# Nanobody variants against an Alteromonadales 8-oxo-dGTP diphosphatase

The target is 8-oxo-dGTP diphosphatase from Alteromonadales: MQQQTISIAIVRNHHEQFLISRRQAGQHLAGKWEFPGGKVENGETTENAMIRELKEEVGLTAIDYQLFDALDFQYDELHLSLHFYLVTTFAYDAVAQEGQVIKWVSGAELTEYDFPKANMSVIRRLL

The starting nanobody, numbered sequentially like the target, is: EVQLVESGGGVVQPGGSLRLSCVASRIIVADSYMAWYRQTPGNQRDWLATIYIFDDLSYADSVKGRFTVSRDNAKNTVYLQMNSLRPEDTALYYCRDEWDNYWGQGTLVTVSS

Folding the sequences together gives this model.
């Protein structure tokens, strides 16, 4: 049984906007959107992975956050866990640091962006 | 170390088909975003298609309807089925692990009239 855990930061600012990103560069709306996040490393908590990934990808330091949702999937011999943290207070301004496209979008706008299916269940709970 | 090895490139006439393969080692394709890119001389690598975890798919407009990305988790392999090939599809094709930013060495596709 292989196991992989992913930590994800759902960042919400004072204007009730959410930070989203898309890995594919370019001027078209190709590719799916996502929240910042990445794989939990050996010896790392899901909380610390979320904090690390948020800083690495968009330069934000999470200050107030809470575990919002956790999803588990069985995928042949792979068990995949997704941990979504809601980040409501943070330091610095978001800057794309990995060549991705980033945007701040309202909750209403989230449903207009194309996300992987796993994210859609969490987005419905946010709204 | 992570390796992504593309194969299946070759020479084909316009309107033809090719299936590219990307065999991965030291990563699991099922738990990452796996993508195909292509590059012509003097240009940047252009994104073509991505297969996400849980088999969500996205395609660049230039290949939508002609190319299909898929994966075989048992073989740890990602495929690009290319149909209705055109001379402008001539390029070096790369497999990429989008999540951890690993690239293959590429496989050449030539579509000649």
């Amino acid at each position: 049984m292989q196991q992989q855990t992913i930590s994800i930061a759902i960042v919400r600012n004072h204007h009730e906007q959410f930070l989203i990103s898309r890995r594919q560069a370019g001027q078209h709306l190709a590719g799916k959107w996502e929240f910042p996040g990445g794989k939990v490393e050996n010896g790392e908590t899901t909380e610390n992975a979320m904090i690390r990934e948020l800083k690495e990808e968009v330069g934000l330091t999470a200050i107030d956050y809470q575990l919002f949702d956790a999803l588990d999937f069985q995928y042949d011999e792979l068990h995949l866990s997704l941990h979504f943290y809601l980040v409501t207070t943070f330091a610095y301004d978001a800057v794309a640091q990995e060549g991705q496209v980033i945007k701040w979008v309202s909750g209403a706008e989230l449903t207009e962006y194309d996300f992987p299916k796993a994210n859609m269940s969490v987005i419905r709970r946010l709204l | 170390e992570v390796q992504l090895v593309e194969s299946g490139g070759g020479v084909v006439q316009p309107g033809g088909s090719l299936r590219l393969s990307c065999v991965a080692s030291r990563i699991i394709v099922a738990d990452s975003y796996m993508a195909w890119y292509r590059q012509t001389p003097g240009n940047q690598r252009d994104w073509l298609a991505t297969i996400y975890i849980f088999d969500d798919l996205s395609y660049a407009d230039s290949v939508k309807g002609r190319f299909t990305v898929s994966r075989d988790n048992a073989k740890n392999t990602v495929y690009l089925q290319m149909n209705s090939l055109r001379p402008e599809d001539t390029a070096l094709y790369y497999c990429r692990d989008e999540w951890d930013n690993y690239w293959g060495q590429g496989t050449l596709v030539t579509v000649s009239s």

All structures here are computed, and every binding outcome is a prediction drawn from them, not a measurement.

## CDR loops on the target's strands

For the Y52V/F54W variant, the predicted strength of binding shrinks, and the model cannot place the binder reliably. In the starting design, CDR2's Y52 lies against target K32 and hydrogen-bonds to its backbone, while F54 sits among target F73, Y75, L80 and A118. Valine cannot supply a side-chain hydrogen bond and tryptophan may be too bulky, but their effects are not separable. The starting design remains the incumbent.

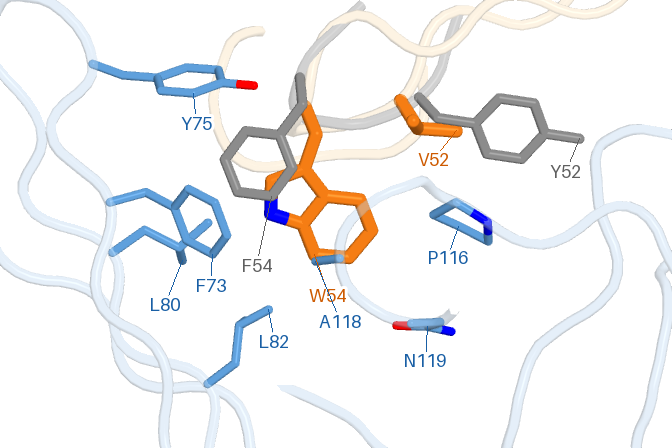
Binder changes F54W and Y52V near target F73, Y75, L80 and P116, with old side chains gray, new ones orange and target residues blue. Here and below, any dashes link polar atoms that lie close in one sampled model; the description keeps to bonds found in a majority of the models.

Predicted binding to the target under D31Q is essentially preserved. Glutamine at this CDR1 position keeps the contacts with target Q4 and L78 but gives up the salt bridge to K39, which suggests that the bridge contributes little on balance. The change is not kept.

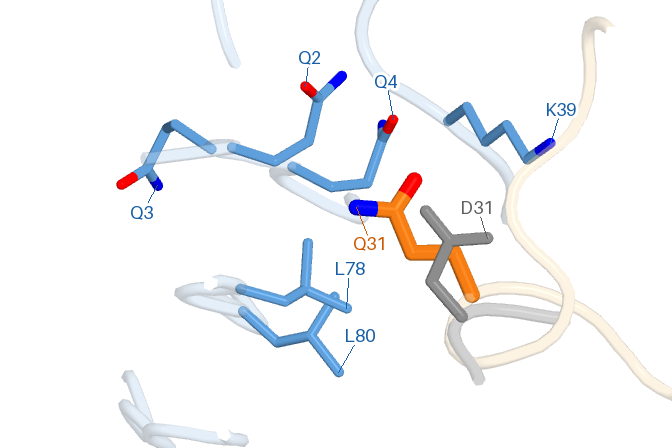
Binder D31Q with target Q4, K39, L78 and L80.

According to the structural model, D31L/W99M greatly increases binding. L31 also forgoes the K39 bridge and still touches target Q4 and L78, but adds a hydrogen bond from its own backbone to Q4. In CDR3, M99 keeps tryptophan's contact with target I6 and trades G38 for K39. Elsewhere, binder Q44 reaches target G26 and binder D56 forms a salt bridge with target K32. Leucine may suit its neighbour L78, and flexible methionine may fit more easily than tryptophan, though neither can be credited alone. This variant becomes the incumbent.

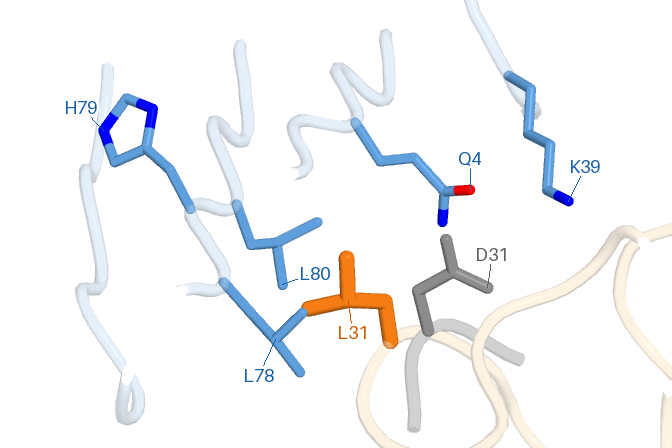
Binder D31L with target Q4, K39, L78 and L80.

## Around the target's K32 and R23 loops

For the D56T variant, the predicted strength of binding falls sharply, and no dependable pose emerges. CDR2's D56 works between two target lysines, pairing with K32 while touching K117 and hydrogen-bonding to its backbone. Threonine is polar but neutral and branched, so it probably cannot do the carboxylate's two jobs. The binder keeps D56.

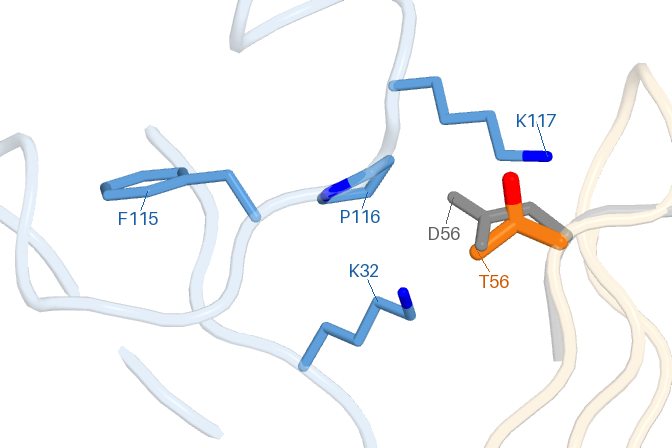
Binder D56T laid onto the earlier design's pose, with target K32, P116 and K117.

Modelled binding under L31N/Y33I is about the same. Binder N31 retains the backbone hydrogen bond to target Q4 and the contact with L78, though it packs less against Q4. Binder position 33 goes from grazing target E34 and P116 to grazing R23. Position 31 therefore seems not to require a hydrophobic side chain, and position 33 looks peripheral. The incumbent stands.

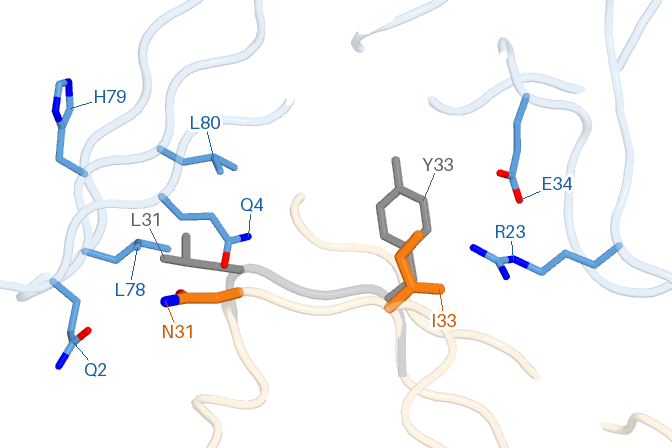
Binder L31N and Y33I with target Q4, R23, E34 and L78.

According to the model, R96N leaves binding largely unaffected. CDR3's R96 sits close to the like charge of target R23, whereas asparagine makes no lasting contact with the target. Removing an apparent repulsion brings no clear benefit, so it may be weak to begin with. R96 stays.

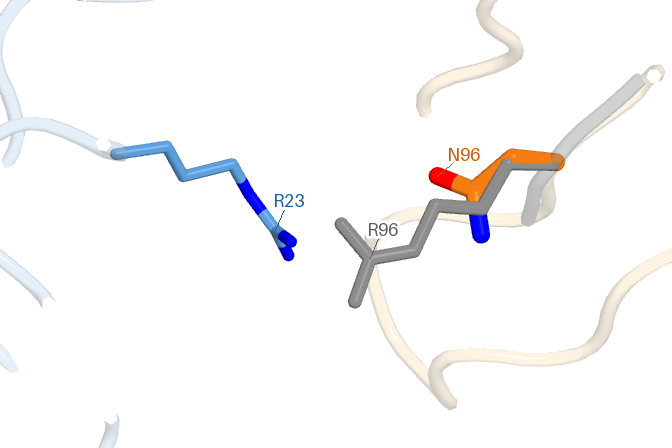
Binder R96N with target R23.

For the L31I/D56Y variant, predicted binding drops steeply, with no trustworthy placement of the binder. Isoleucine adds a branch beside the backbone that hydrogen-bonds to target Q4, and tyrosine puts a large neutral ring where aspartate engages target K32 and K117. Given D56T, the lost aspartate is the likelier cause. Neither change is kept.

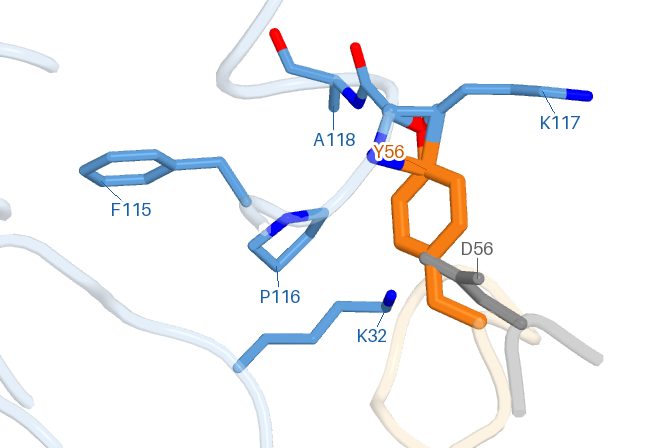
Binder D56Y with target K32, F115, P116 and K117.

Predicted binding under F54V/E98Y is impaired. Binder V54 still touches target F73 and gains a backbone hydrogen bond to Y75. In CDR3, Y98 keeps the packing and backbone hydrogen bond with target R23 and adds a hydrogen bond to the A30 backbone, but loses glutamate's salt bridge to R23. The new bonds apparently do not make up for the missing charge, the smaller side chain at 54, or both. The incumbent is unchanged.

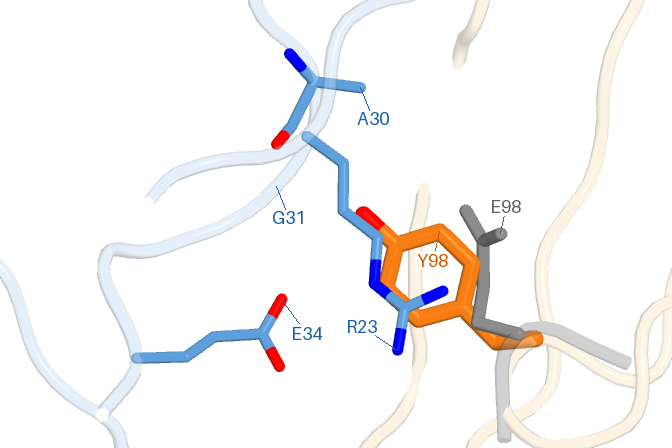
Binder E98Y with target R23, A30, G31 and E34.

According to the model, D56M/S58Y greatly decreases binding and leaves the pose uncertain. Methionine offers no charge for target K32 and no good substitute for the hydrogen bond to K117. CDR2's small S58 lies against target G31 and K32, where tyrosine might crowd the loop, although losing D56 could explain the result by itself. Both changes are dropped.

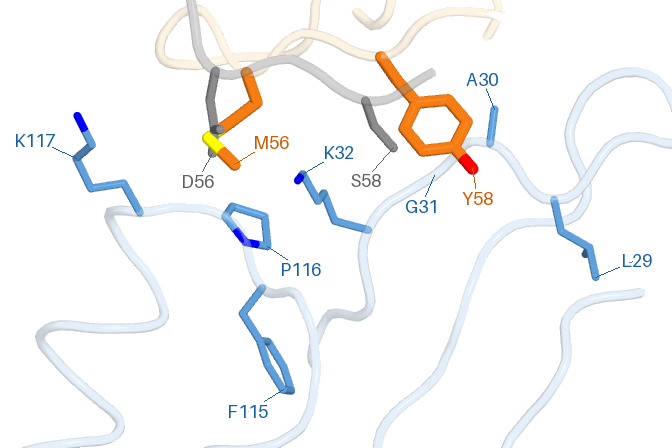
Binder D56M and S58Y with target G31, K32 and K117.

For the D56S/E98R variant, the expected strength of binding shrinks drastically, and the complex has no settled arrangement. Two binder acids disappear together: serine cannot form the salt bridge to target K32, and arginine sets a positive charge against target R23. Either could be damaging on this basic surface, and neither is carried forward.

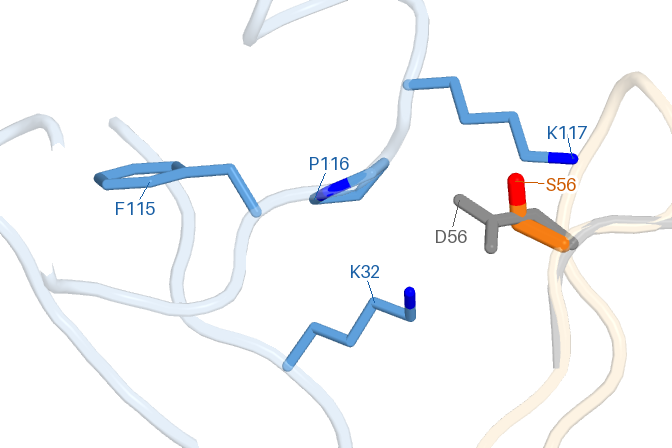
Binder D56S laid onto the earlier design's pose, with target K32, P116 and K117.

Modelled binding under A30V/Y52H is severely impaired. CDR1's V30 touches target Y75 just as alanine does. Binder H52 rests against target G31 and K32 but lacks tyrosine's hydrogen bond to the K32 backbone and its contact with P116. The shorter ring is the more plausible culprit, though it is not tested alone, and binder I28 also loses target Q2. The incumbent holds.

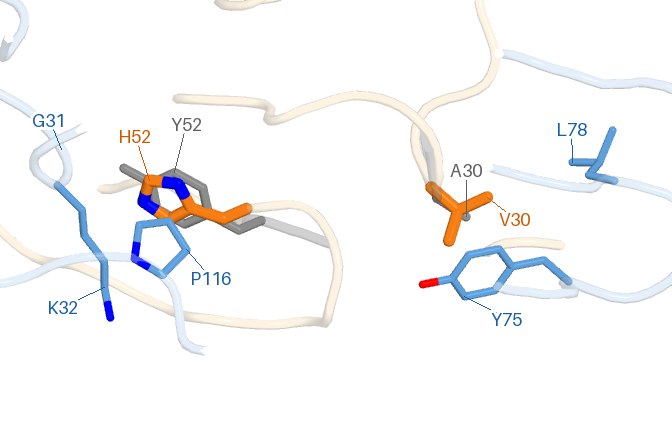
Binder Y52H and A30V with target G31, K32, Y75 and P116.

## The I6 and L80 patch and its neighbours

According to the model, I53F/D100A increases binding. CDR2's I53 touches only target L80, while phenylalanine spans both I6 and L80, plausibly covering more of this hydrophobic strand surface. In CDR3, A100 gives up a salt bridge and only brushes target K39, which now hydrogen-bonds to binder S32. The ring is an attractive explanation, but removing the acid may also contribute. Both changes enter the incumbent.

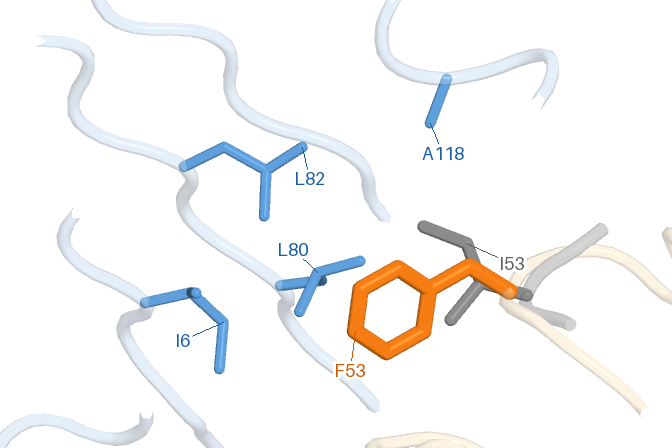
Binder I53F with target I6, L80, L82 and A118.

For the Y52R variant, the predicted strength of binding falls a long way. Arginine still lies against target K32 and P116, but it loses the hydrogen bond to the K32 backbone and brings a like charge next to that lysine. Together with the histidine variant, this suggests that position 52 needs tyrosine's hydrogen bond as well as its bulk. Y52 stays.

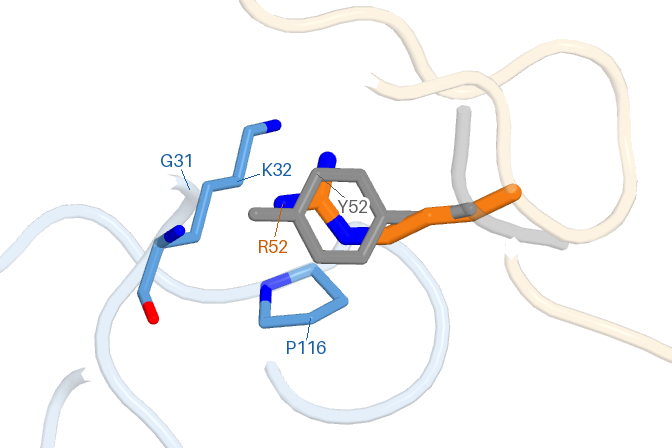
Binder Y52R with target G31, K32 and P116.

Predicted binding under I28L/F53Y is roughly preserved. CDR1's I28 touches target M1, Q2 and L78, whereas leucine just skims L78. Binder Y53 keeps target L80 but loses I6. These lost contacts do not explain the level outcome, and the incumbent is retained.

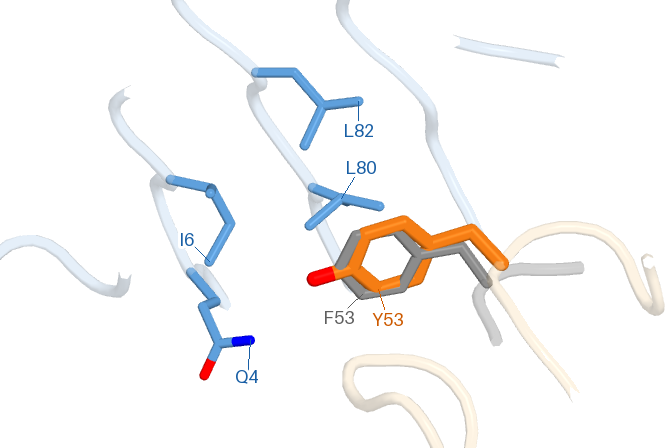
Binder F53Y with target Q4, I6, L80 and L82.

According to the model, L31I/S58A decreases binding. Binder I31 keeps target Q4 and L80 and picks up Y75, but loses Q3 and L78. Binder A58 still touches target K32, although neighbouring D56 packs less against that lysine. Isoleucine's branching may fit the strands less well, or serine's hydroxyl may help in a way the contacts do not show. Neither change is kept.

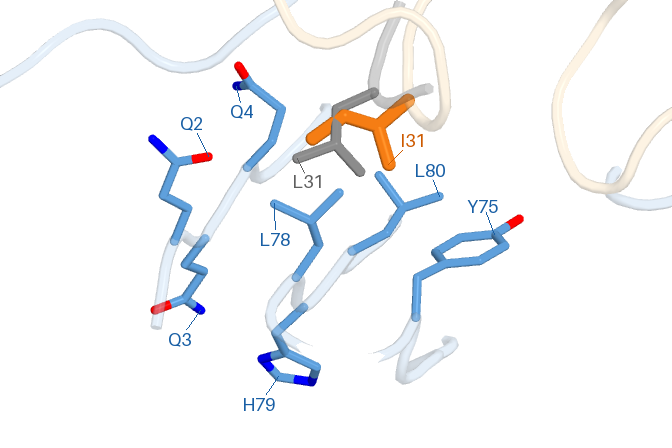
Binder L31I with target Q3, Q4, Y75, L78 and L80.

For the F53Y/S58R variant, predicted binding shrinks sharply, and the model finds no convincing pose. Tyrosine adds a hydroxyl where binder F53 meets target I6 and L80, but that change is tolerated alongside I28L. Suspicion therefore falls on R58, which puts a long, positive side chain where serine touches target K32. The incumbent stays.

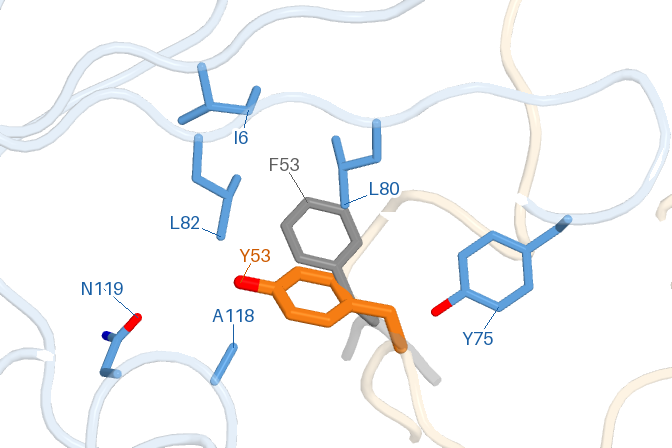
Binder F53Y with target I6, Y75, L80 and L82.

Modelled binding under Y52S/D56L is heavily impaired, and the binder's position is unresolved. Serine is probably too short to reproduce tyrosine's contacts with target K32 and P116, while leucine lacks the carboxylate that engages K32 and K117. The pair removes two likely holds on the same target loop and is set aside.

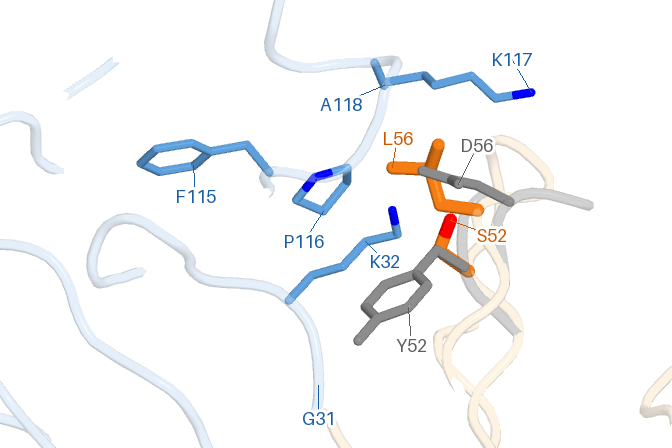
Binder D56L and Y52S laid onto the earlier design's pose, with target K32, P116 and K117.

## The N-terminal strand and the lysine pair

According to the model, L31Y increases binding. Tyrosine keeps leucine's contacts with target Q3, Q4, L78 and L80, extends to Q2 and H79, and hydrogen-bonds to the backbones of Q2, Q3 and H79. Nearby, binder F53 gains target L82, and binder F54 gains a backbone hydrogen bond to target Y75. This single change appears to work by combining a broad ring with a hydroxyl that can reach exposed backbone. It joins the incumbent.

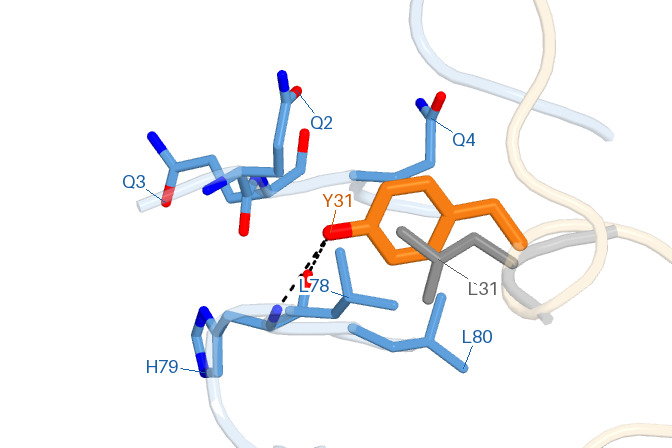
Binder L31Y with target Q2, Q3, Q4, L78, H79 and L80.

For the D56I variant, the predicted strength of binding plunges, and no reliable complex is obtained. Isoleucine's side chain can neither pair with target K32 nor hydrogen-bond to the K117 backbone. Even with Y31 in place, the interface seems to depend on this aspartate, which is retained.

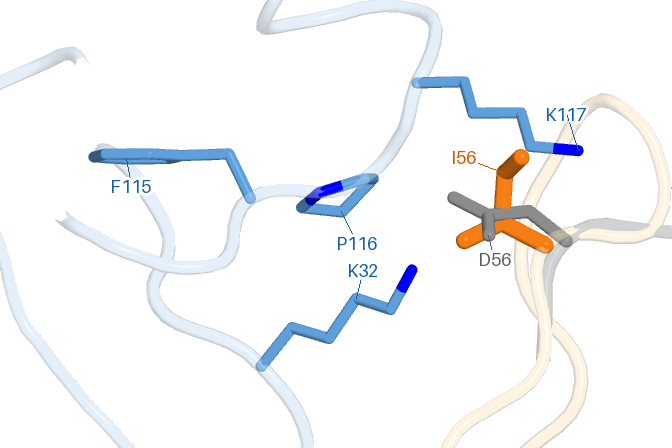
Binder D56I laid onto the earlier design's pose, with target K32, P116 and K117.

## The whole interface

The best design carries D31Y/I53F/W99M/D100A relative to the start. It is predicted to bind far better, with a confidently modelled interface.

Its sequence is: EVQLVESGGGVVQPGGSLRLSCVASRIIVAYSYMAWYRQTPGNQRDWLATIYFFDDLSYADSVKGRFTVSRDNAKNTVYLQMNSLRPEDTALYYCRDEMANYWGQGTLVTVSS

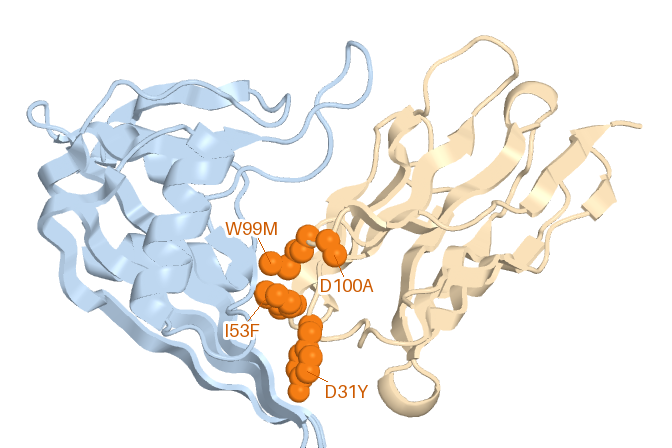
The whole final complex, with the target pale blue, the binder pale orange and side chains that differ from the start as orange spheres.

On the target's strands, the predictions favor broad aromatic coverage. Tyrosine at binder position 31 has the clearest support, packing against the target's Q2–Q4 and L78–L80 stretches and hydrogen-bonding to their backbones. Binder F53 covers target I6, L80 and L82, F54 meets F73 and Y75, and M99 lies against I6 and G38, although these choices are tested only in pairs. The starting salt bridges to target K39 appear dispensable.

On the basic loops, the predictions favor specific polar partners. Binder D56 links target K32 and K117, and every replacement tried, all of them neutral, comes with a large predicted loss. Binder Y52 supplies a ring against target K32 and P116 and a hydrogen bond to the K32 backbone. More tentatively, the predictions favor a small serine at binder position 58 and glutamate at 98, beside target R23. They argue against neutralizing D56, shortening Y52, crowding position 58, or adding positive charge near target K32 and R23.